Q: The target is the sugar-specific transcriptional regulator TrmB from Halolamina.

Target sequence: MSMAHDPRGPSNIEPEVFEALWRLYRSGETDLLDGGVPTPRLARELGRTRKTVYGVLQRLEAQGVVTQVHGAAPENYRARLSWAPVALLNGGEER

Starting nanobody, numbered sequentially: EVQLVESGGGVVQPGGSLRLSCVASRIDVSRSAMAWYRQTPGNQRDWLATIFPSGSTYYADSVKGRFTVSRDNAKNTVYLQMNSLRPEDTALYYCRDFYHDYWGQGTLVTVSS

Predicted starting complex, target first:
Amino acid sequence: MSMAHDPRGPSNIEPEVFEALWRLYRSGETDLLDGGVPTPRLARELGRTRKTVYGVLQRLEAQGVVTQVHGAAPENYRARLSWAPVALLNGGEER
Amino acid sequence: EVQLVESGGGVVQPGGSLRLSCVASRIDVSRSAMAWYRQTPGNQRDWLATIFPSGSTYYADSVKGRFTVSRDNAKNTVYLQMNSLRPEDTALYYCRDFYHDYWGQGTLVTVSS
């Protein structure tokens, strides 16, 4: 049977970027103040350019599976946006 | 059309076990990020576990050590093995495909003595 009717199958780097984001976010390699994982960190993790990784993140954001969140850069405390998996926001939090 | 069909729910005593199945059609589960969620009446769906194409798995703290997500690529099926079940695990359980934003219809698990 042809795969012609599965136009959104993960045949590219999207799964790698999503898993790296998930892994780094869960491990706490995130910006301060409930921030996410910045694009440069993901690019280093994957050995890819920041431009390529950002493009993938934008596509995943359009699909509703990742989003940008506010936080503070740990190196200078400046506010910035960074990435988080939507599934891990507000879900499963123990207080 | 893409479909996700959950099954394996039922009534089980506390401390018991169940294995849920999610059979997918028209997508390849081995190339997608697949997840399990659950929902109780009046609440949002809670994420429980995810399996990535790499085979890596991740769990919510509430189920880590008790639940295991896995897949059988030949059957295009994702599983949730649930052990040491508790009354608070009573819920409607859903399978999700992150890349195609599809959900199944759910399978009911009731943990009751």
């Amino acid at each position: 049977m042809s795969m012609a009717h599965d136009p959104r199958g993960p045949s590219n780097i999207e799964p790698e970027v999503f898993e790296a984001l998930w892994r780094l976010y869960r491990s706490g390699e995130t910006d301060l103040l409930d921030g996410g994982v910045p694009t440069p960190r993901l690019a280093r993790e994957l050995g890819r350019t920041r431009k390529t990784v950002y493009g993938v993140l934008q596509r995943l954001e359009a699909q509703g599976v990742v989003t940008q969140v506010h936080g503070a850069a740990p190196e200078n405390y400046r506010a910035r946006l960074s990435w988080a998996p939507v599934a891990l926001l507000n879900g499963g939090e123990e207080r | 059309e893409v479909q996700l069909v959950e099954s394996g729910g039922g009534v089980v005593q506390p401390g018991g076990s169940l294995r849920l199945s999610c059979v997918a059609s028209r997508i390849d589960v081995s190339r997608s990020a697949m997840a399990w969620y659950r929902q109780t009446p009046g609440n949002q769906r809670d994420w429980l576990a995810t399996i990535f194409p790499s085979g890596s798995t991740y769990y919510a703290d509430s189920v880590k050590g008790r639940f295991t997500v896995s897949r059988d690529n030949a059957k295009n099926t994702v599983y949730l093995q649930m052990n040491s079940l508790r009354p608070e695990d009573t819920a409607l359980y859903y399978c999700r495909d992150f890349y195609h934003d599809y959900w199944g219809q759910g399978t009911l698990v009731t943990v009751s003595s």

A: All structures and binding effects here are computed predictions, not measurements.

Q: What does R26K do in the binder's CDR1?

A: Predicted binding is essentially unchanged. Neither arginine nor lysine makes steady contact with the target from here. The starting design remains the parent sequence, the best so far and the basis for the next variant.

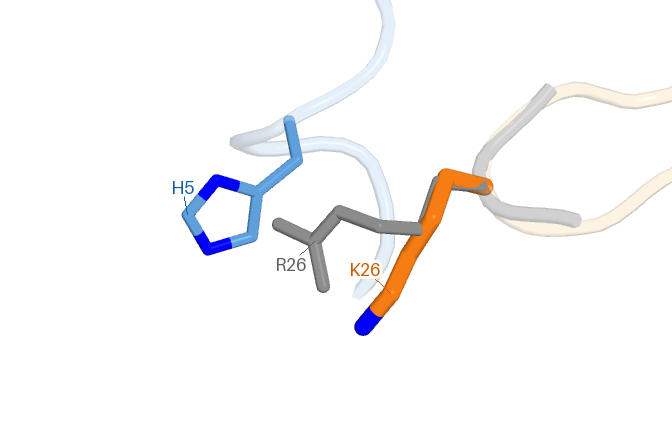
R26K near target H5, with the old side chain in gray, the new one in orange and the target in blue. The close-ups each come from a single predicted structure, whose polar contacts are dashed; the text counts only contacts that most of the models share.

Q: And R26K together with T50L and F52M in CDR2?

A: This variant is far less likely to bind, by the model. In the parent sequence, binder T50 rests against target W22, and binder F52 against target F18, E19 and W22. The variant has no reliable placement on the target. Since R26K alone was neutral, the CDR2 substitutions are the likelier cause.

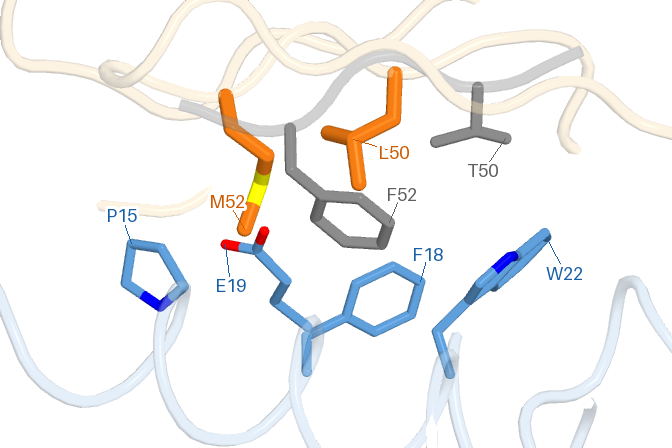
F52M and T50L with target P15, F18, E19 and W22.

Q: What about T50K alone?

A: It brings a large predicted loss, with no convincing complex. A long, charged lysine probably fits poorly where the compact threonine meets the ring of target W22.

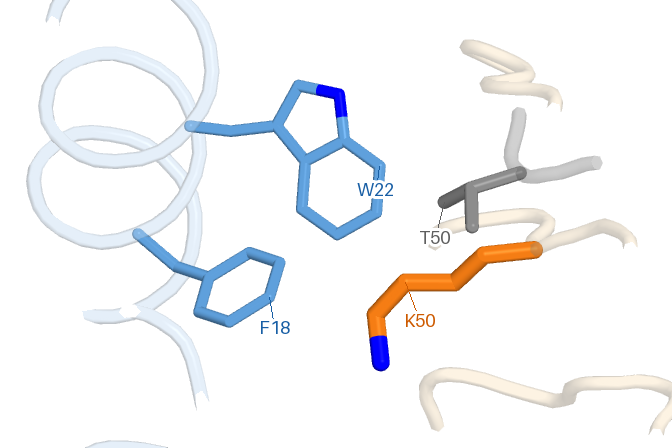
T50K with target F18 and W22.

Q: How does A33G in CDR1 fare?

A: It is predicted to diminish binding sharply. The alanine's methyl group touches target F18, and with glycine the model settles on no clear arrangement. Losing that packing, or loosening the backbone, could be responsible.

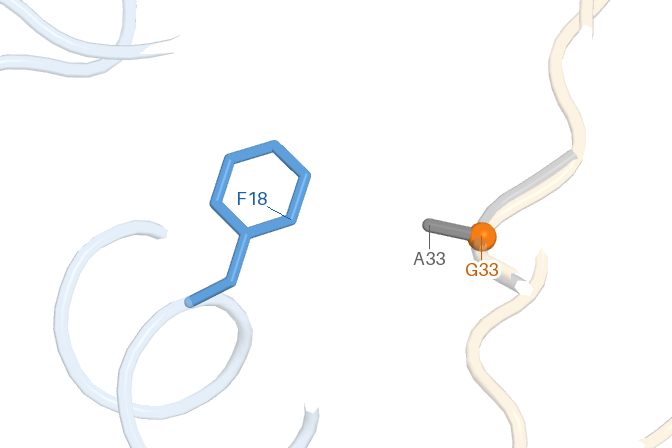
A33G overlaid on the earlier pose, with target F18.

Q: What happens with Y58D in CDR2?

A: That is a predicted gain. The tyrosine only packed against target W22. The aspartate still does, but also hydrogen-bonds to it and forms a salt bridge with target R26. A carboxylate seems well suited to a spot between an indole NH and a positive charge. Elsewhere, binder D101 pairs with target R95. Y58D enters the parent sequence.

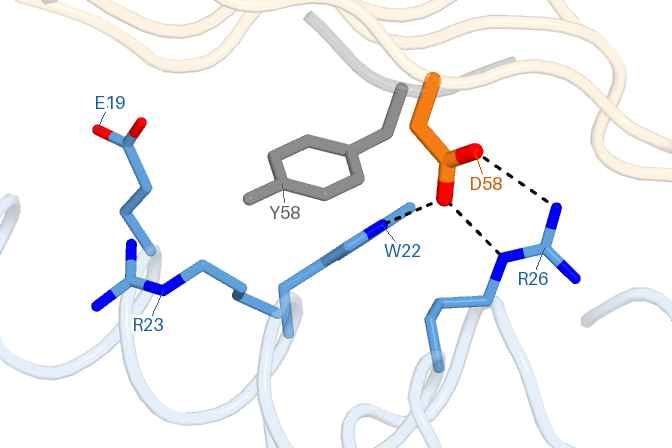
Y58D with target E19, W22, R23 and R26.

Q: What does T50L do on that background?

A: The variant is less likely to bind, by the model. Leucine lies against target W22 as threonine did, while the salt bridge from binder D101 to target R95 disappears. The local contacts don't explain the loss, though both leucine and lysine faring worse suggests limited room. T50 stays.

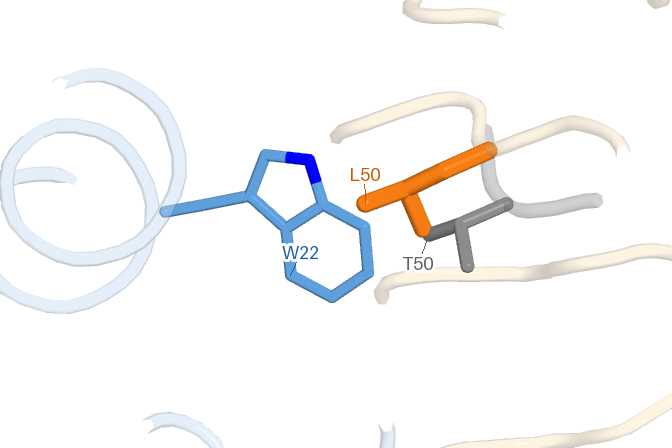
T50L with target W22.

Q: And H100N in CDR3?

A: No real change in binding is predicted. Neither side chain engages the target steadily. Binder D101 loses its salt bridge to target R95 here too, so that pairing appears dispensable. The parent sequence is kept.

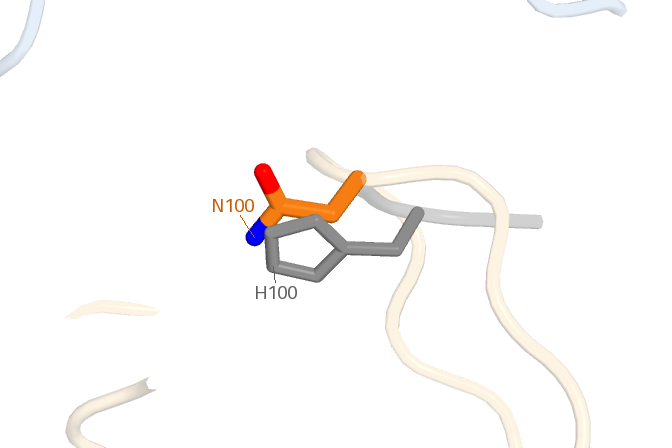
H100N, with no target residue near enough to show.

Q: What about Y99F, H100N and D101N together in CDR3?

A: The combination is predicted to boost binding. Binder Y99 touched target P15, whereas F99 lies against E14, P15, F18 and L60, a largely nonpolar patch. Binder N100 makes no steady contact, and N101 trades the salt bridge to target R95 for a glancing touch on Q63. Binder framework residues Y37 and R45 gain hydrogen bonds with target E94, although binder D46 nears the like charge of target E93.

H100N alone was neutral, which points toward the other two substitutions without separating them. All three join the parent sequence.

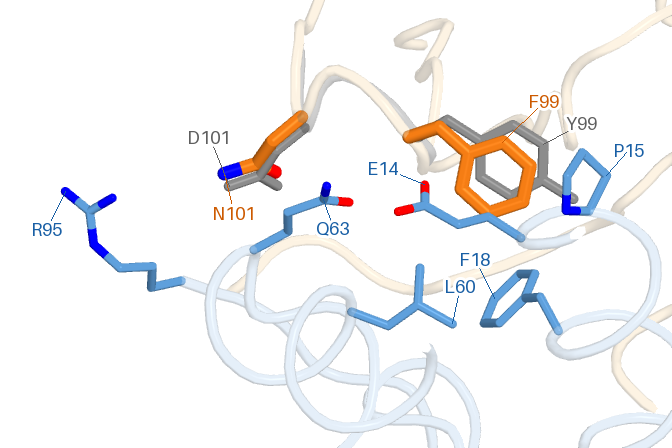
Y99F and D101N with target E14, P15, F18, L60, Q63 and R95.

Q: How does D58G fare?

A: The predicted loss is large. Glycine gives up the aspartate's packing, its hydrogen bond to target W22 and its salt bridge to target R26, with nothing in their place. This supports a real role for the aspartate, which is retained.

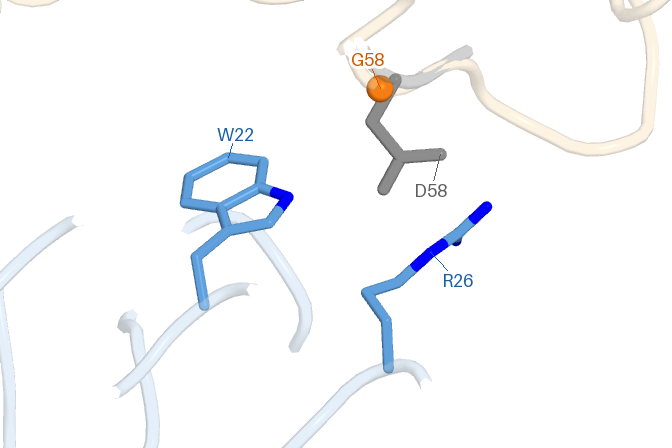
D58G with target W22 and R26.

Q: What do R31Q in CDR1, S56R in CDR2 and F99H in CDR3 do together?

A: The variant is about as likely to bind as the parent sequence, by the model. Binder position 31 only grazes the target either way. Binder R56 exchanges the serine's light contact with target E19 for a place near the like-charged R23. Binder H99 loses target L60 but keeps E14, P15 and F18, and hydrogen-bonds to E14. Binder W47 also gains target A87, while binder P53 leaves P15. These effects may cancel, and nothing is carried forward.

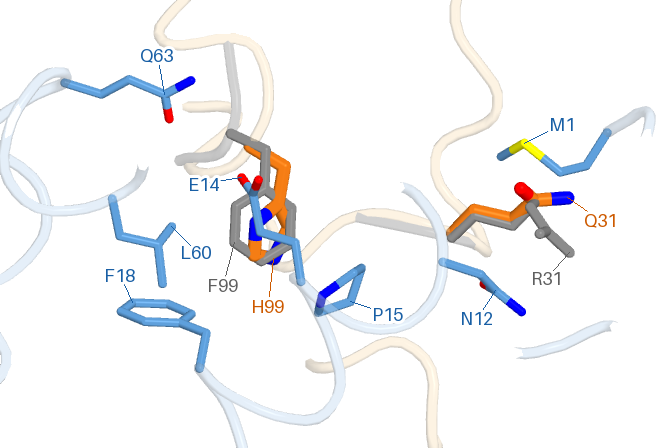
F99H and R31Q with target residues including E14, P15, F18 and L60.

Q: And R31S, F98Y and F99Y?

A: They add up to a predicted loss. Binder position 31 remains marginal. In CDR3, binder F98 packed against target F18, W22, V65 and A87, and tyrosine loses A87. Binder Y99 keeps the phenylalanine's contacts and adds a hydrogen bond to the backbone of target P15, while binder N101 gains one to the backbone of Q63. Placing hydroxyls in nonpolar surroundings may cost more than these bonds return, but no single substitution can be blamed.

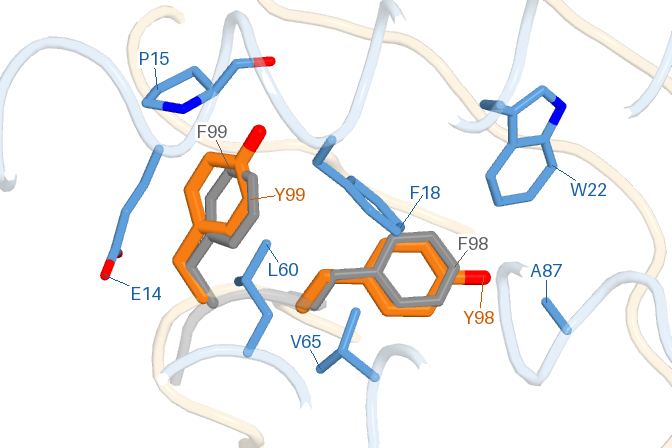
F99Y and F98Y with target E14, P15, F18, W22, L60, V65 and A87.

Q: What happens with F52N, D58Q and N101Y?

A: Binding is predicted to diminish greatly, and the nanobody docks differently. Binder N52 and Q58 now meet target G64, the asparagine through a backbone hydrogen bond, and binder Y101 moves from target Q63 to P15. Removing both the ring at 52 and the charge at 58 plausibly releases the hold around target W22.

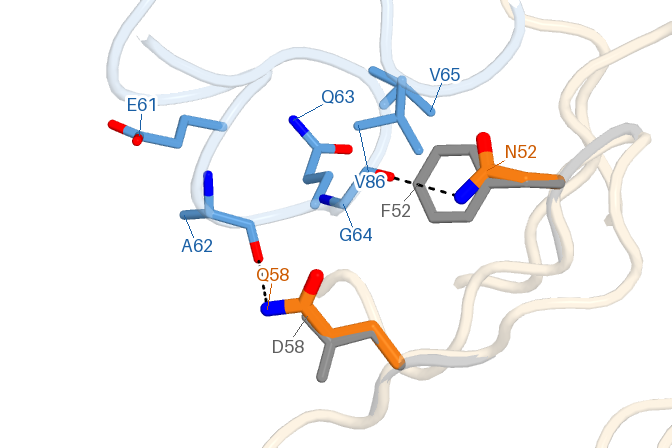
F52N and D58Q, with the old binder overlaid on the new pose, near target Q63, G64 and V65.

Q: What about F98W?

A: It makes the binder much less likely to bind, by the model. Tryptophan keeps target F18, V65 and A87 and reaches E94, but loses W22. Binder Y37 and Q44 also lose contact with target E94. The larger ring system may be too bulky to sit where phenylalanine did.

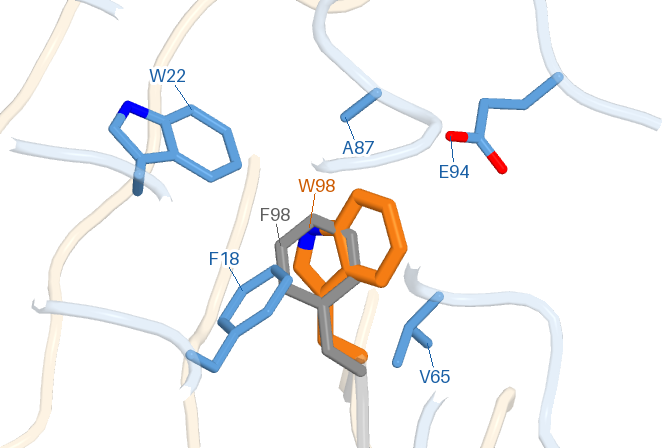
F98W with target F18, W22, V65, A87 and E94.

Q: How do F52K and S54H in CDR2 fare with R96H in CDR3?

A: The result is a steep predicted loss, with no dependable docking. The substitutions remove binder F52's packing on target F18, E19 and W22, binder S54's hydrogen bond to E19, and binder R96's salt bridge to target E94. Any of these could contribute.

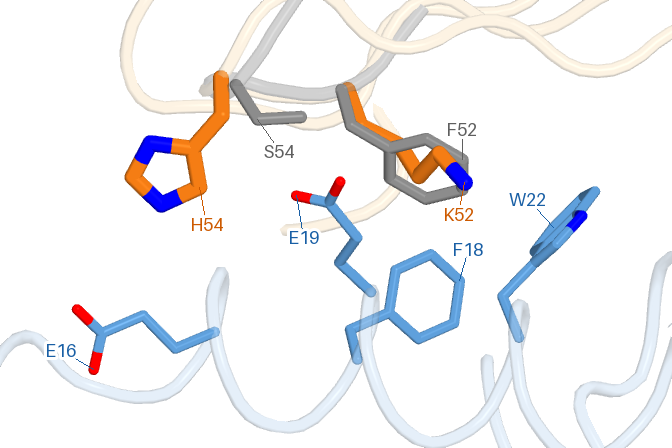
F52K and S54H overlaid on the earlier pose, with target E16, F18, E19 and W22.

Q: And F52D alone?

A: This too is predicted to diminish binding severely, leaving no well-defined complex. Aspartate cannot cover target F18 and W22 as the ring does, and it would put a negative charge beside E19. Every replacement of binder F52 so far has fared badly, and this one isolates the position.

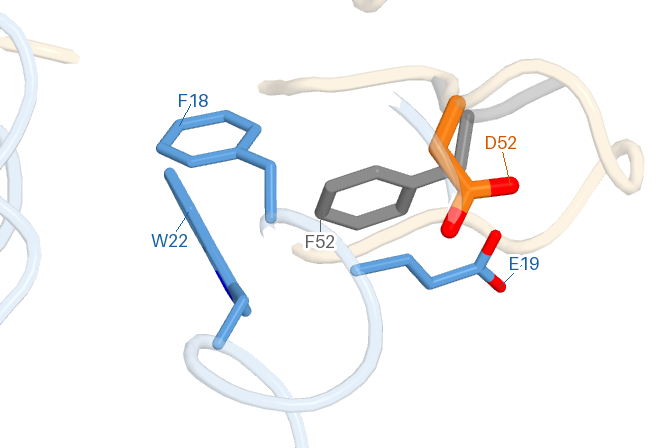
F52D overlaid on the earlier pose, with target F18, E19 and W22.

Q: What do S54Y, S56E and Y59F do in CDR2?

A: The variant is less likely to bind, by the model. Binder Y54 only brushes target E19, where serine made a hydrogen bond, and binder E56 brings a like charge close to the same glutamate. Binder F59 preserves the backbone hydrogen bond to target R26, so the changes around E19 are the more plausible cause.

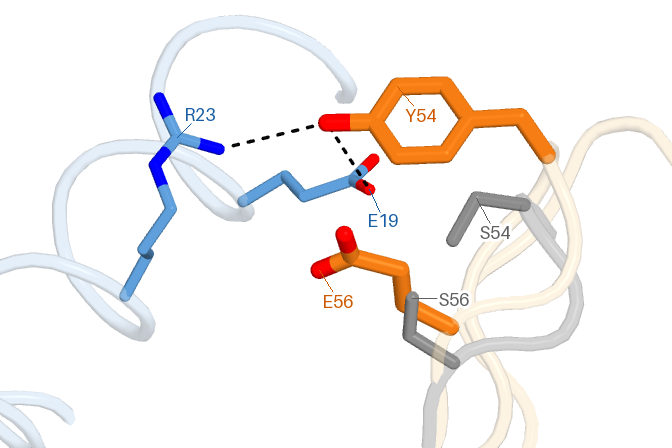
S54Y and S56E with target E19 and R23.

Q: What about F52H, D58N and F99L?

A: A large loss is predicted, and the model finds no trustworthy binding mode. The variant alters binder F52's packing on target F18 and W22, removes the charge that pairs with target R26, and takes away the ring lying on target P15 and F18. Their separate effects cannot be told apart.

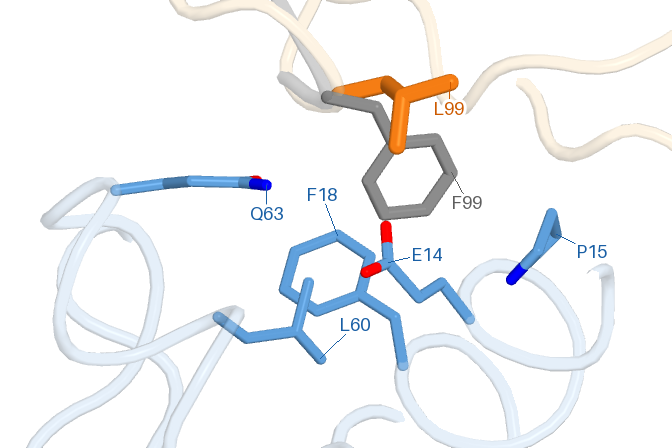
F99L overlaid on the earlier pose, with target E14, P15, F18, L60 and Q63.

Q: How does F98L fare?

A: It is predicted to boost binding. Leucine keeps target F18, W22 and A87 and lets go of V65, and the pose shifts. Binder Y37 leaves target E94 to hydrogen-bond with the backbone of A87, binder Q44 moves from E94 to N90, and binder R96 bonds to the backbone of target G92. A smaller nonpolar side chain may let the nanobody settle more comfortably, consistent with the losses in variants carrying tyrosine or tryptophan here. F98L enters the parent sequence.

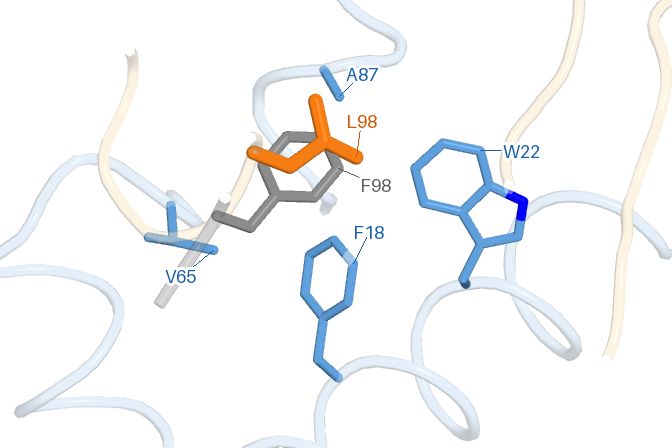
F98L with target F18, W22, V65 and A87.

Q: And S56A?

A: Predicted binding holds about level. In this parent sequence, binder S56 hydrogen-bonds to target E19, whereas alanine hardly reaches it. That bond seems to add little, perhaps because binder S54 also serves E19. The serine stays.

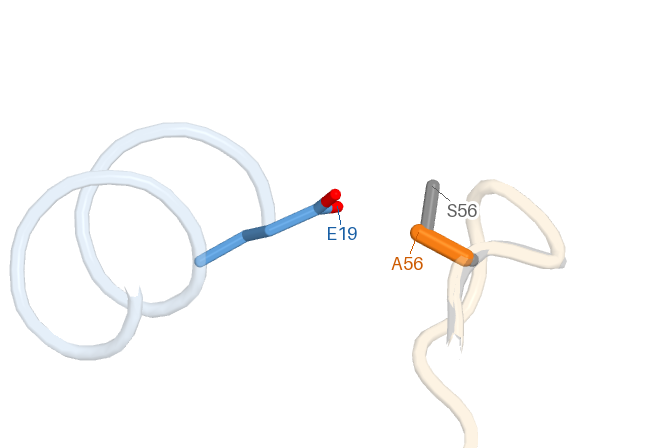
S56A with target E19.

Q: Which design comes out best overall?

A: The one carrying Y58D, F98L, Y99F, H100N and D101N, which is far more likely to bind than the starting nanobody, by the model.

Its sequence is: EVQLVESGGGVVQPGGSLRLSCVASRIDVSRSAMAWYRQTPGNQRDWLATIFPSGSTDYADSVKGRFTVSRDNAKNTVYLQMNSLRPEDTALYYCRDLFNNYWGQGTLVTVSS

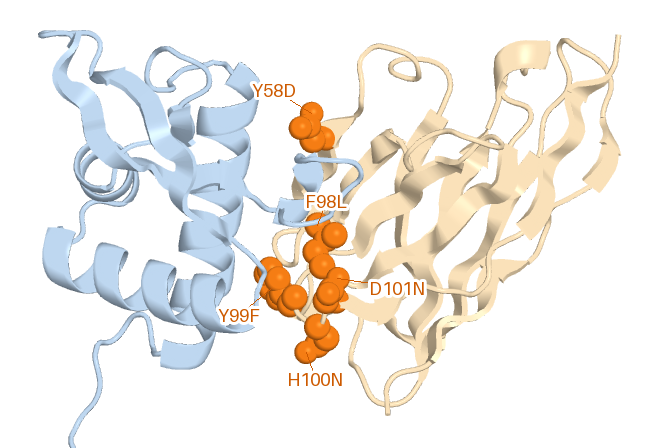
The final complex, with the target in pale blue, the binder in pale orange and side chains that differ from the start as orange spheres.

Q: What does this target want from a binder?

A: The predictions favor close nonpolar packing on the helical face bearing target P15, F18 and W22. On the binder, that means alanine at 33, compact threonine at 50, phenylalanine at 52 and leucine rather than an aromatic ring at 98. Phenylalanine at 99 covers target P15 and F18, though its individual benefit is not isolated and histidine may be tolerated. Framework W47, never varied, lies against target W22, R26 and L88.

Around that core, they favor aspartate at binder 58, to engage target W22 and R26, and probably a small hydrogen-bond donor at binder 54 for target E19. Binder positions 26 and 100 tolerate the substitutions tried, and 56 accepts alanine.

They disfavor longer side chains at binder 50, replacing the ring at 52, glycine at 33 or 58, extra bulk at 98 and, probably, negative charge beside target E19.